The binder, a nanobody, covered two helical stretches and an adjoining loop on the NADPH-dependent FMN reductase-like domain-containing protein from Erysipelotrichales. This surface offered a cluster of aromatic side chains, bordered by charged residues and accessible backbone.

Target sequence: MKILIIIGSPKKHSFNYLFSQYAYQYLKKYCEVSYLDYHDLPYISSDNQYDFIETVERIKKEIEQADGLWIFASEYNLSYCAQLKNLLDWLSVPIQDHDFDQGTFIKGKKVTITSVAGTTGGRFVLTKLYELLNFIGMDLMKDDSTGVALLKEDFKEDIPHFTVEDFNHLYRQCDSFICYIKGSL

Starting nanobody: ELQLVESGGGLVQAGGSLTVSCAASGFTISDYSMGWSRQAPGKERELVAGIDVIGLTAYADTVKGRFTISRDNAKNTLYLQMNSLKPEDTAMYYCARSDEEGYFLLVAYDYWGQGTQVTVSG

This is the structural model for those sequences.
Amino acid sequence: MKILIIIGSPKKHSFNYLFSQYAYQYLKKYCEVSYLDYHDLPYISSDNQYDFIETVERIKKEIEQADGLWIFASEYNLSYCAQLKNLLDWLSVPIQDHDFDQGTFIKGKKVTITSVAGTTGGRFVLTKLYELLNFIGMDLMKDDSTGVALLKEDFKEDIPHFTVEDFNHLYRQCDSFICYIKGSL
Amino acid sequence: ELQLVESGGGLVQAGGSLTVSCAASGFTISDYSMGWSRQAPGKERELVAGIDVIGLTAYADTVKGRFTISRDNAKNTLYLQMNSLKPEDTAMYYCARSDEEGYFLLVAYDYWGQGTQVTVSG
């Protein structure tokens, strides 16, 4: 079993990245866990979406090899960041021609989502991701998505003050996602 | 030999402050995730504060903003500063160590001290 963590934040060492490290440490006892590096992914357009691009092919291969994806997303303007949207747009390009039955390798791929955000607790970005991931045909584990609400002071200090309850929820999500990957077989 | 020895408990009036300490021996506290748990009469033990190897802290909702966990690596001692104490904070307070990095789960803590009693009157 292999889980691939995707950080949906442009900031190096974001709070979402930091929070994901606790999931990583928990999960690595039960399965293989790695992070997707997609910083070098070009912006998609109708001019390049069918071009051979080594970065795109590498990313597609890494995702194909994963049994589940875990997205940790920052909330930007009540939604996901541009970099994460660009990744998901690349992954949803039809393999053939431009029509039709989504010969994409992410169709049916298992995914869970988490957000560390301000006072909203990420509820808006999580809702937007739920809509987008379902639309592009991913198999989203709906239950146990963790949303963390941080204070303005945390961002001013650049030090997140997670609660014990935040970690309890995260580890419950780890257990649920492992079961979700196994139980769909 | 690994030991965790809590001290500094006592009787305090509501709204008051108290610091409890945990002297560790047989290991270096900065190498481990450390925590404080408490058990009130008739209640289950709960994790109230944790600090991991990189110094990140986490608090239970019931104590956030009132309690502060810290460690003094030179003294190999863990602290819990408790402010704005309430009668609900009355409990036996236990120092704990986890062998696993970055965990803030009660069940992940493997080594416990004997505890120190904190009683909040009023």

Residues are numbered sequentially along each chain, not by an antibody scheme. One target helix supplied Y22, Q25, Y26 and K29, the loop ran from P160 to T163, and the other helix supplied V164, E165, F167 and Y171. All structures and effects were computed, not measured in experiments. Each design was compared with the baseline, the best sequence up to that point, and changes were discarded unless described as kept.

## Design 1: Y103R+L105S

Y103R+L105S, in CDR3, was predicted to bind far worse. Both original residues had rested against target Y171, and Y103 had also contacted target Q25 and Y26. The variant had no reliable pose. Lost hydrophobic contact may explain this, but neither change was isolated.

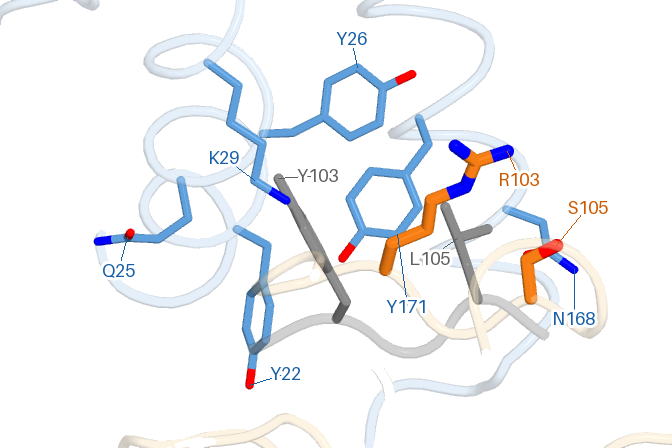
Y103R+L105S near target Q25, Y26 and Y171, with old side chains gray, new ones orange and target residues blue. Each close-up shows one of several predicted models, with close polar atoms joined by dashes; the text follows the consensus of the predictions, so the two can differ.

## Design 2: I54S

The CDR2 change I54S was predicted to be harmless. Isoleucine had only grazed target L18 and Y22, and serine made no lasting contact, so there was apparently little to lose.

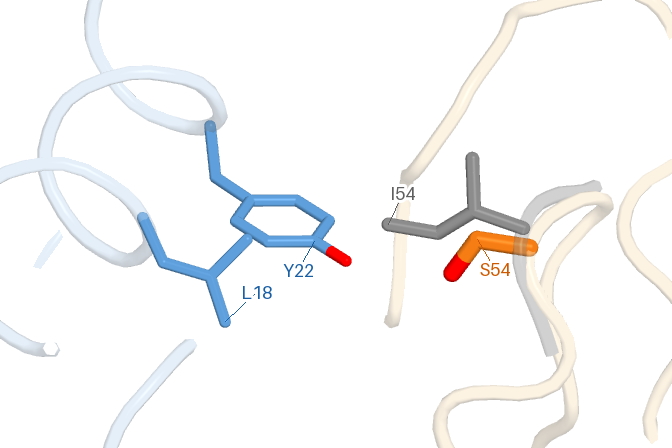
I54S beside target L18 and Y22.

## Design 3: G102F

G102F was expected to reduce affinity sharply. The CDR3 glycine had brushed target Y22 and Y171, whereas phenylalanine left the binding pose uncertain. The ring may have fitted poorly beside the binder's bulky Y103.

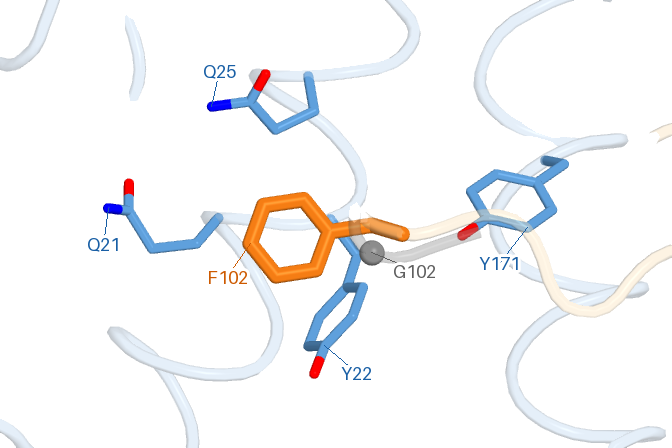
G102F with target Y22, Q25 and Y171.

## Design 4: D52Y

With D52Y in CDR2, the nanobody was predicted to bind much worse. Aspartate had hydrogen-bonded to target Y22, and a large ring probably could not reproduce that geometry. No dependable pose emerged.

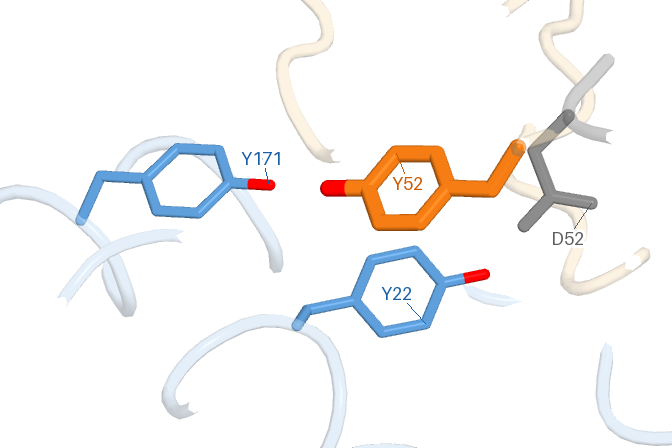
D52Y near target Y22 and Y171.

## Design 5: T57R

T57R was expected to leave affinity about the same. Both side chains at this CDR2 position only skimmed target F162, suggesting that the added charge found no useful partner.

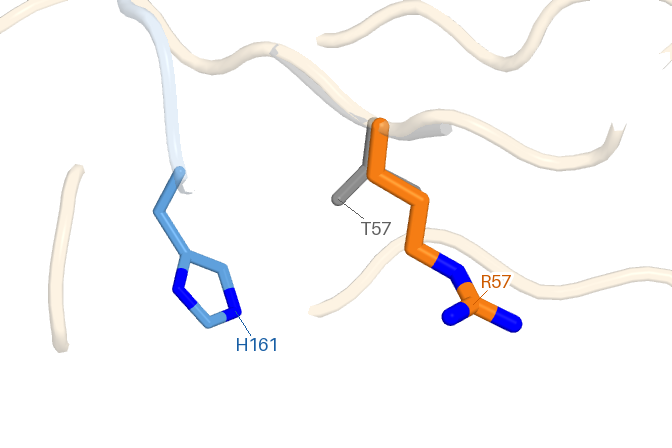
T57R beside target H161.

## Design 6: T57H

T57H was predicted to be harmful. Histidine retained threonine's faint contact with target F162 and added another with H161. These contacts did not explain why it fared worse than arginine.

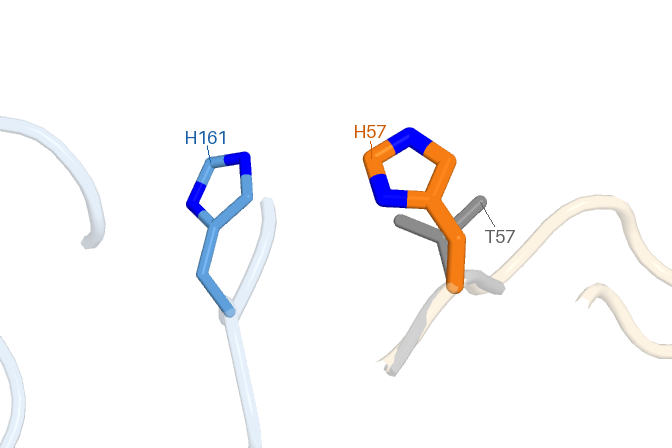
T57H next to target H161.

## Design 7: E100G

E100G was expected to reduce affinity greatly. The CDR3 glutamate had lain against target K29 and formed a salt bridge with it. Glycine removed the charge and may have loosened the loop, and the variant could not be placed reliably.

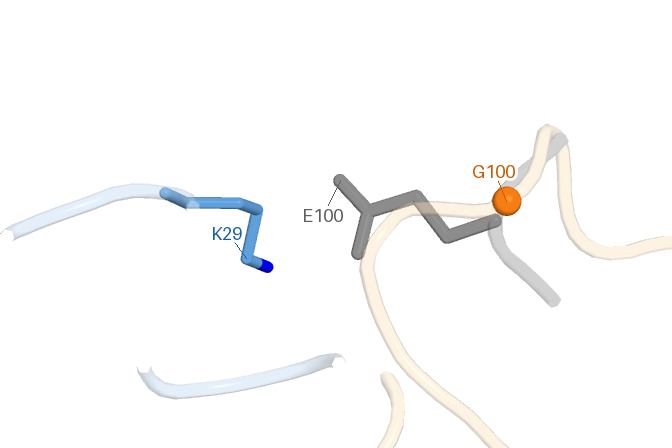
E100G laid onto the baseline pose, with target K29.

## Design 8: V53S+L56R

The CDR2 pair V53S+L56R was predicted to be very harmful. V53 had made no consistent target contact, while L56 had nestled against target Y22, P160 and F162. Losing the leucine was the likelier cause, though the paired changes and an unresolved pose left this open.

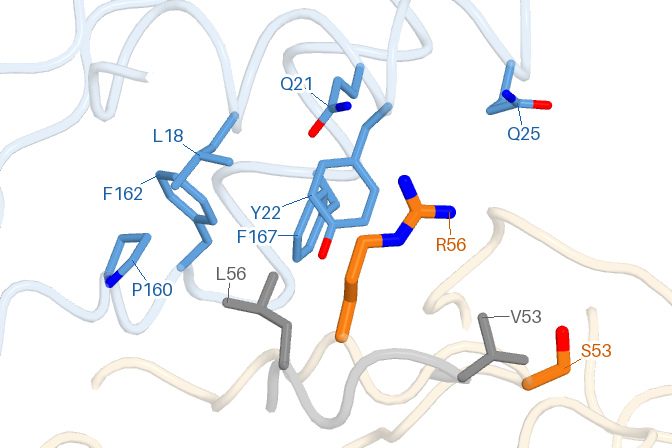
V53S+L56R with target Y22, P160 and F162.

## Design 9: F104Y

The F104Y variant was predicted to bind far worse. This CDR3 phenylalanine had packed against target Y22 and F167. Tyrosine adds only a hydroxyl, which may have been costly to bury there, but no trustworthy pose was available to check.

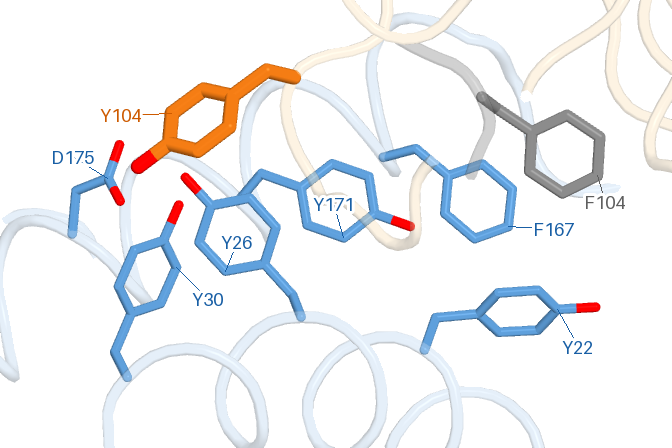
F104Y overlaid on the baseline pose, among target Y22, F167 and Y171.

## Design 10: Y103K+L105I

Y103K+L105I was expected to reduce affinity substantially. Both CDR3 positions had touched target Y171, and the new contacts could not be established. A charge near target K29, altered branching at binder position 105, or both could have been responsible.

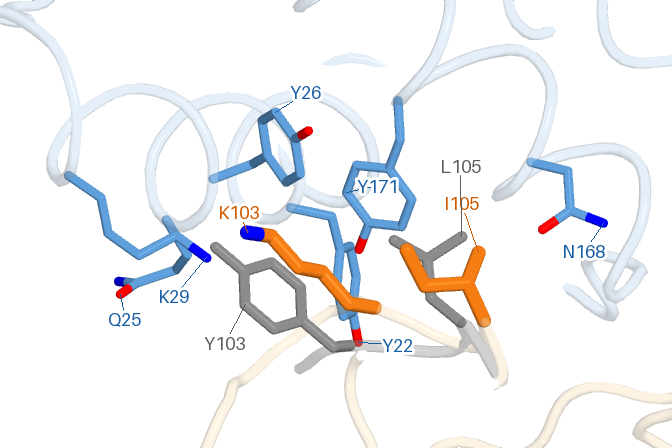
Y103K+L105I placed on the baseline pose, near target Y26, K29 and Y171.

## Design 11: L105F

On its own, L105F was predicted to be highly harmful. Leucine had leaned on target Y171, while phenylalanine yielded no convincing pose. Since both are hydrophobic, size and shape probably mattered here.

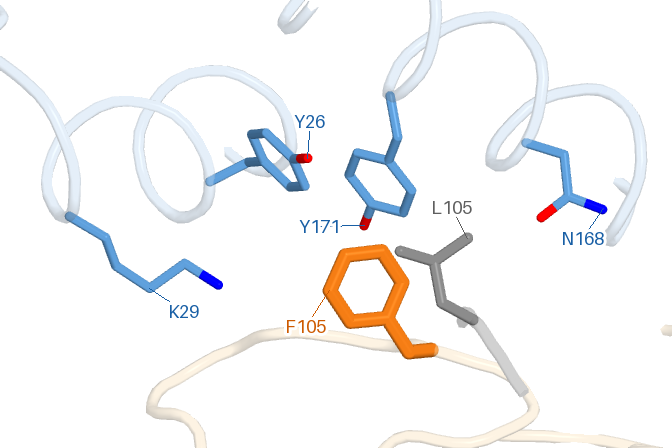
L105F beside target N168 and Y171.

## Design 12: Y103V

Y103V was expected to enhance affinity, and it was kept. Valine gave up tyrosine's packing against target Q25 and Y26 and the hydrogen bonds to their backbone, but still contacted Y171. Meanwhile, the backbone of binder F104 gained a hydrogen bond to target Y171. A compact, uncharged side chain may have let CDR3 settle more favorably.

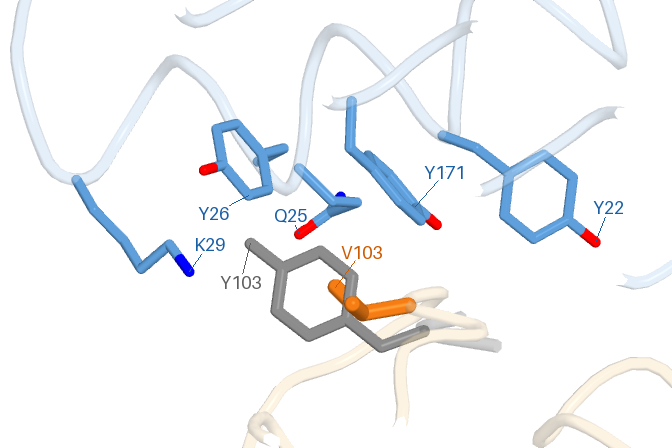
Y103V with target Q25, Y26 and Y171.

## Design 13: Y59W

Adding Y59W in CDR2 gave a design predicted to bind much worse. The backbone hydrogen bond to target V164 survived, and tryptophan gained packing against H161. However, binder K64 lost both its hydrogen bond to the H161 backbone and its contact with target T163, suggesting that the larger ring displaced it.

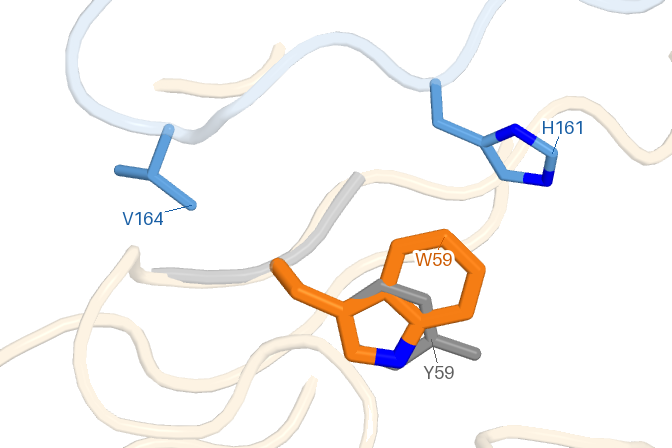
Y59W near target H161 and V164.

## Design 14: G102Y

G102Y was predicted to be helpful and was kept alongside Y103V. Where glycine had scarcely reached the target, tyrosine packed against Y22 and Q25, apparently filling unused space. The contrast with G102F could reflect the hydroxyl or the smaller neighbor now at binder position 103.

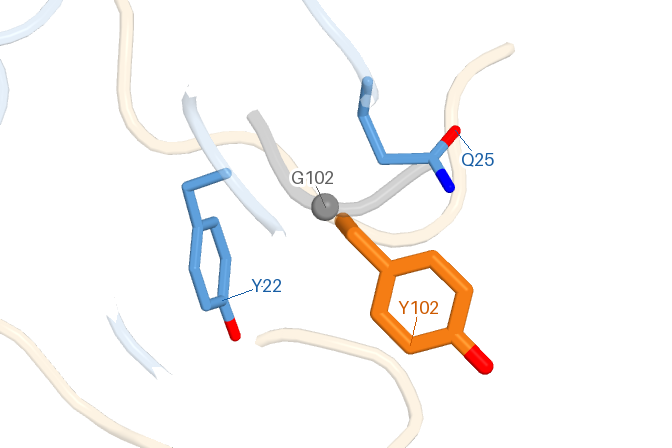
G102Y beside target Y22 and Q25.

## Design 15: I54L+F104M

I54L+F104M was expected to reduce affinity severely. I54 had been peripheral, whereas F104 had engaged target Y22, F167 and, through its backbone, Y171. Loss of the ring seemed the more plausible cause, although the pose was uncertain and F104M was not tried alone.

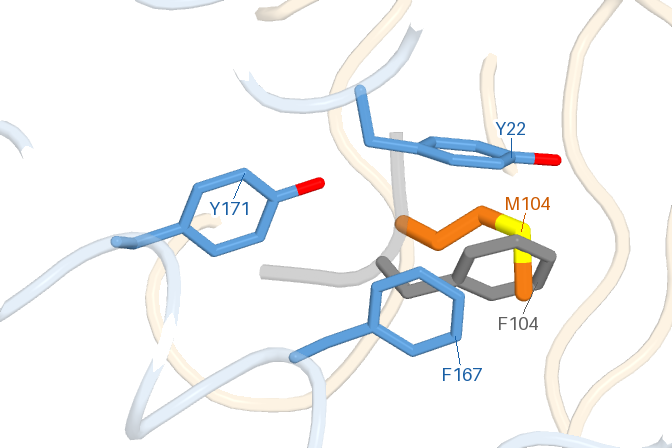
F104M among target Y22, F167 and Y171.

## Design 16: I54S+Y102M

The I54S+Y102M design was predicted to bind better, and both changes were kept. Serine grazed target Y22 and no longer reached L18, while methionine preserved tyrosine's packing against Y22 and Q25. Its flexible chain may have fitted more closely, but I54S had been neutral only on an earlier baseline, so neither change could take sole credit.

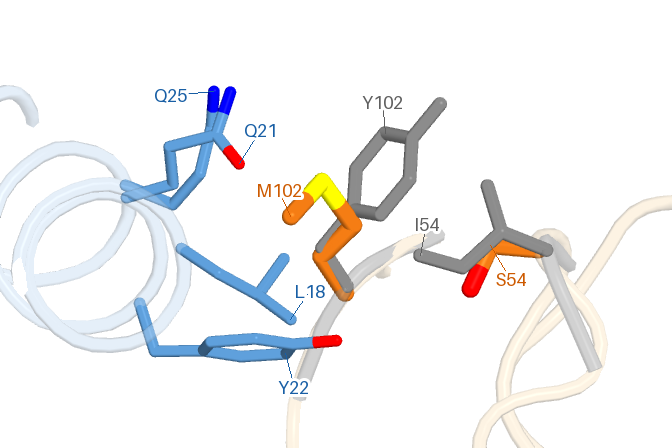
I54S+Y102M with target L18, Y22 and Q25.

## Design 17: T57I

T57I was predicted to be harmless but offered no clear gain. Contact with target F162 stayed marginal. Binder A58 and A60 gained packing against target T163 and V164, respectively, perhaps offsetting the loss of binder K64's hydrogen bond to the target backbone at H161.

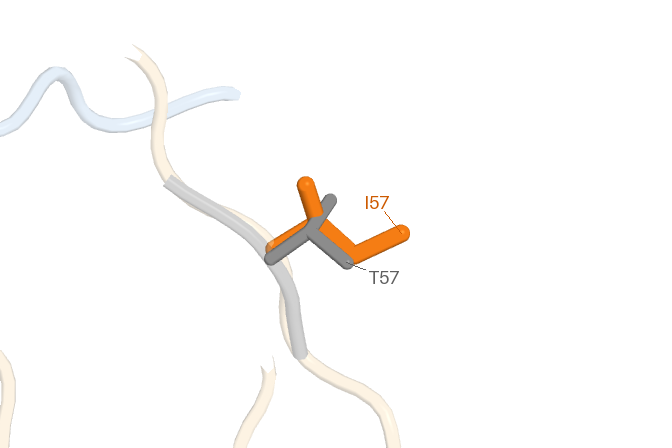
T57I, with no target residue close enough to be drawn.

## Design 18: L56R

L56R alone was expected to reduce affinity. Arginine lay against target L18 instead of Y22, P160 and F162, and binder K64 lost its hydrogen bond to target H161. The long, charged side chain seemed ill suited to the hydrophobic patch that leucine had covered.

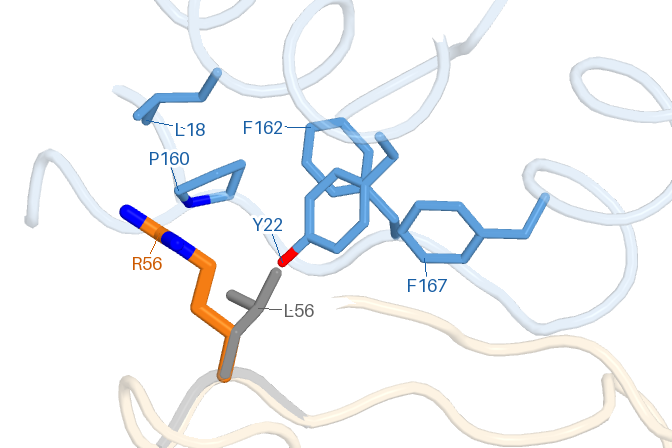
L56R near target L18, Y22, P160 and F162.

## What the target wants from a binder

The best overall was design 16, which carried I54S+G102M+Y103V relative to the start. It was predicted to bind far better than the starting nanobody, with a confidently modelled interface.

Final nanobody: ELQLVESGGGLVQAGGSLTVSCAASGFTISDYSMGWSRQAPGKERELVAGIDVSGLTAYADTVKGRFTISRDNAKNTLYLQMNSLKPEDTAMYYCARSDEEMVFLLVAYDYWGQGTQVTVSG

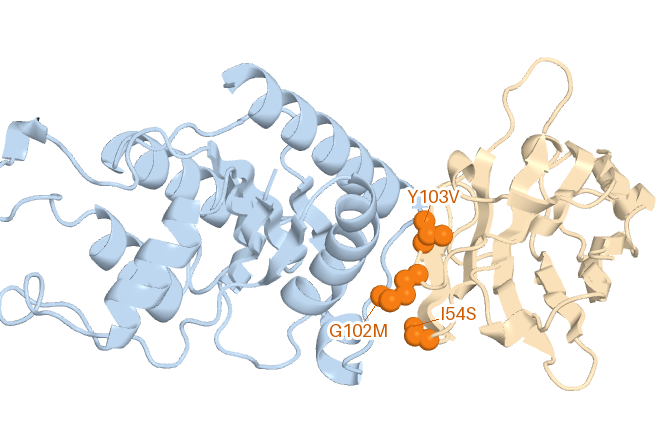
The final complex, with the target pale blue, the binder pale orange and side chains that differ from the start as orange spheres.

The predictions favored closely fitted hydrophobic side chains over the target's aromatic cluster: binder L56 against Y22, P160 and F162, F104 against Y22 and F167, and V103 and L105 against Y171. With compact valine at binder position 103, they also favored methionine or tyrosine at 102 to cover target Y22 and Q25.

The preferred polar contacts joined binder D52 to target Y22, binder E100 to target K29, and binder Y59 and framework K64 to the target backbone at V164 and H161. Binder position 54 accepted serine, and 57 accepted arginine or isoleucine but not histidine.

The predictions argued against larger rings at binder positions 52, 59 and 105, phenylalanine at 102 beside Y103, a hydroxyl on F104, arginine at 56 and removal of the E100 side chain. Positive charge at 103 and methionine at 104 also looked unfavorable, though these were seen only in paired changes.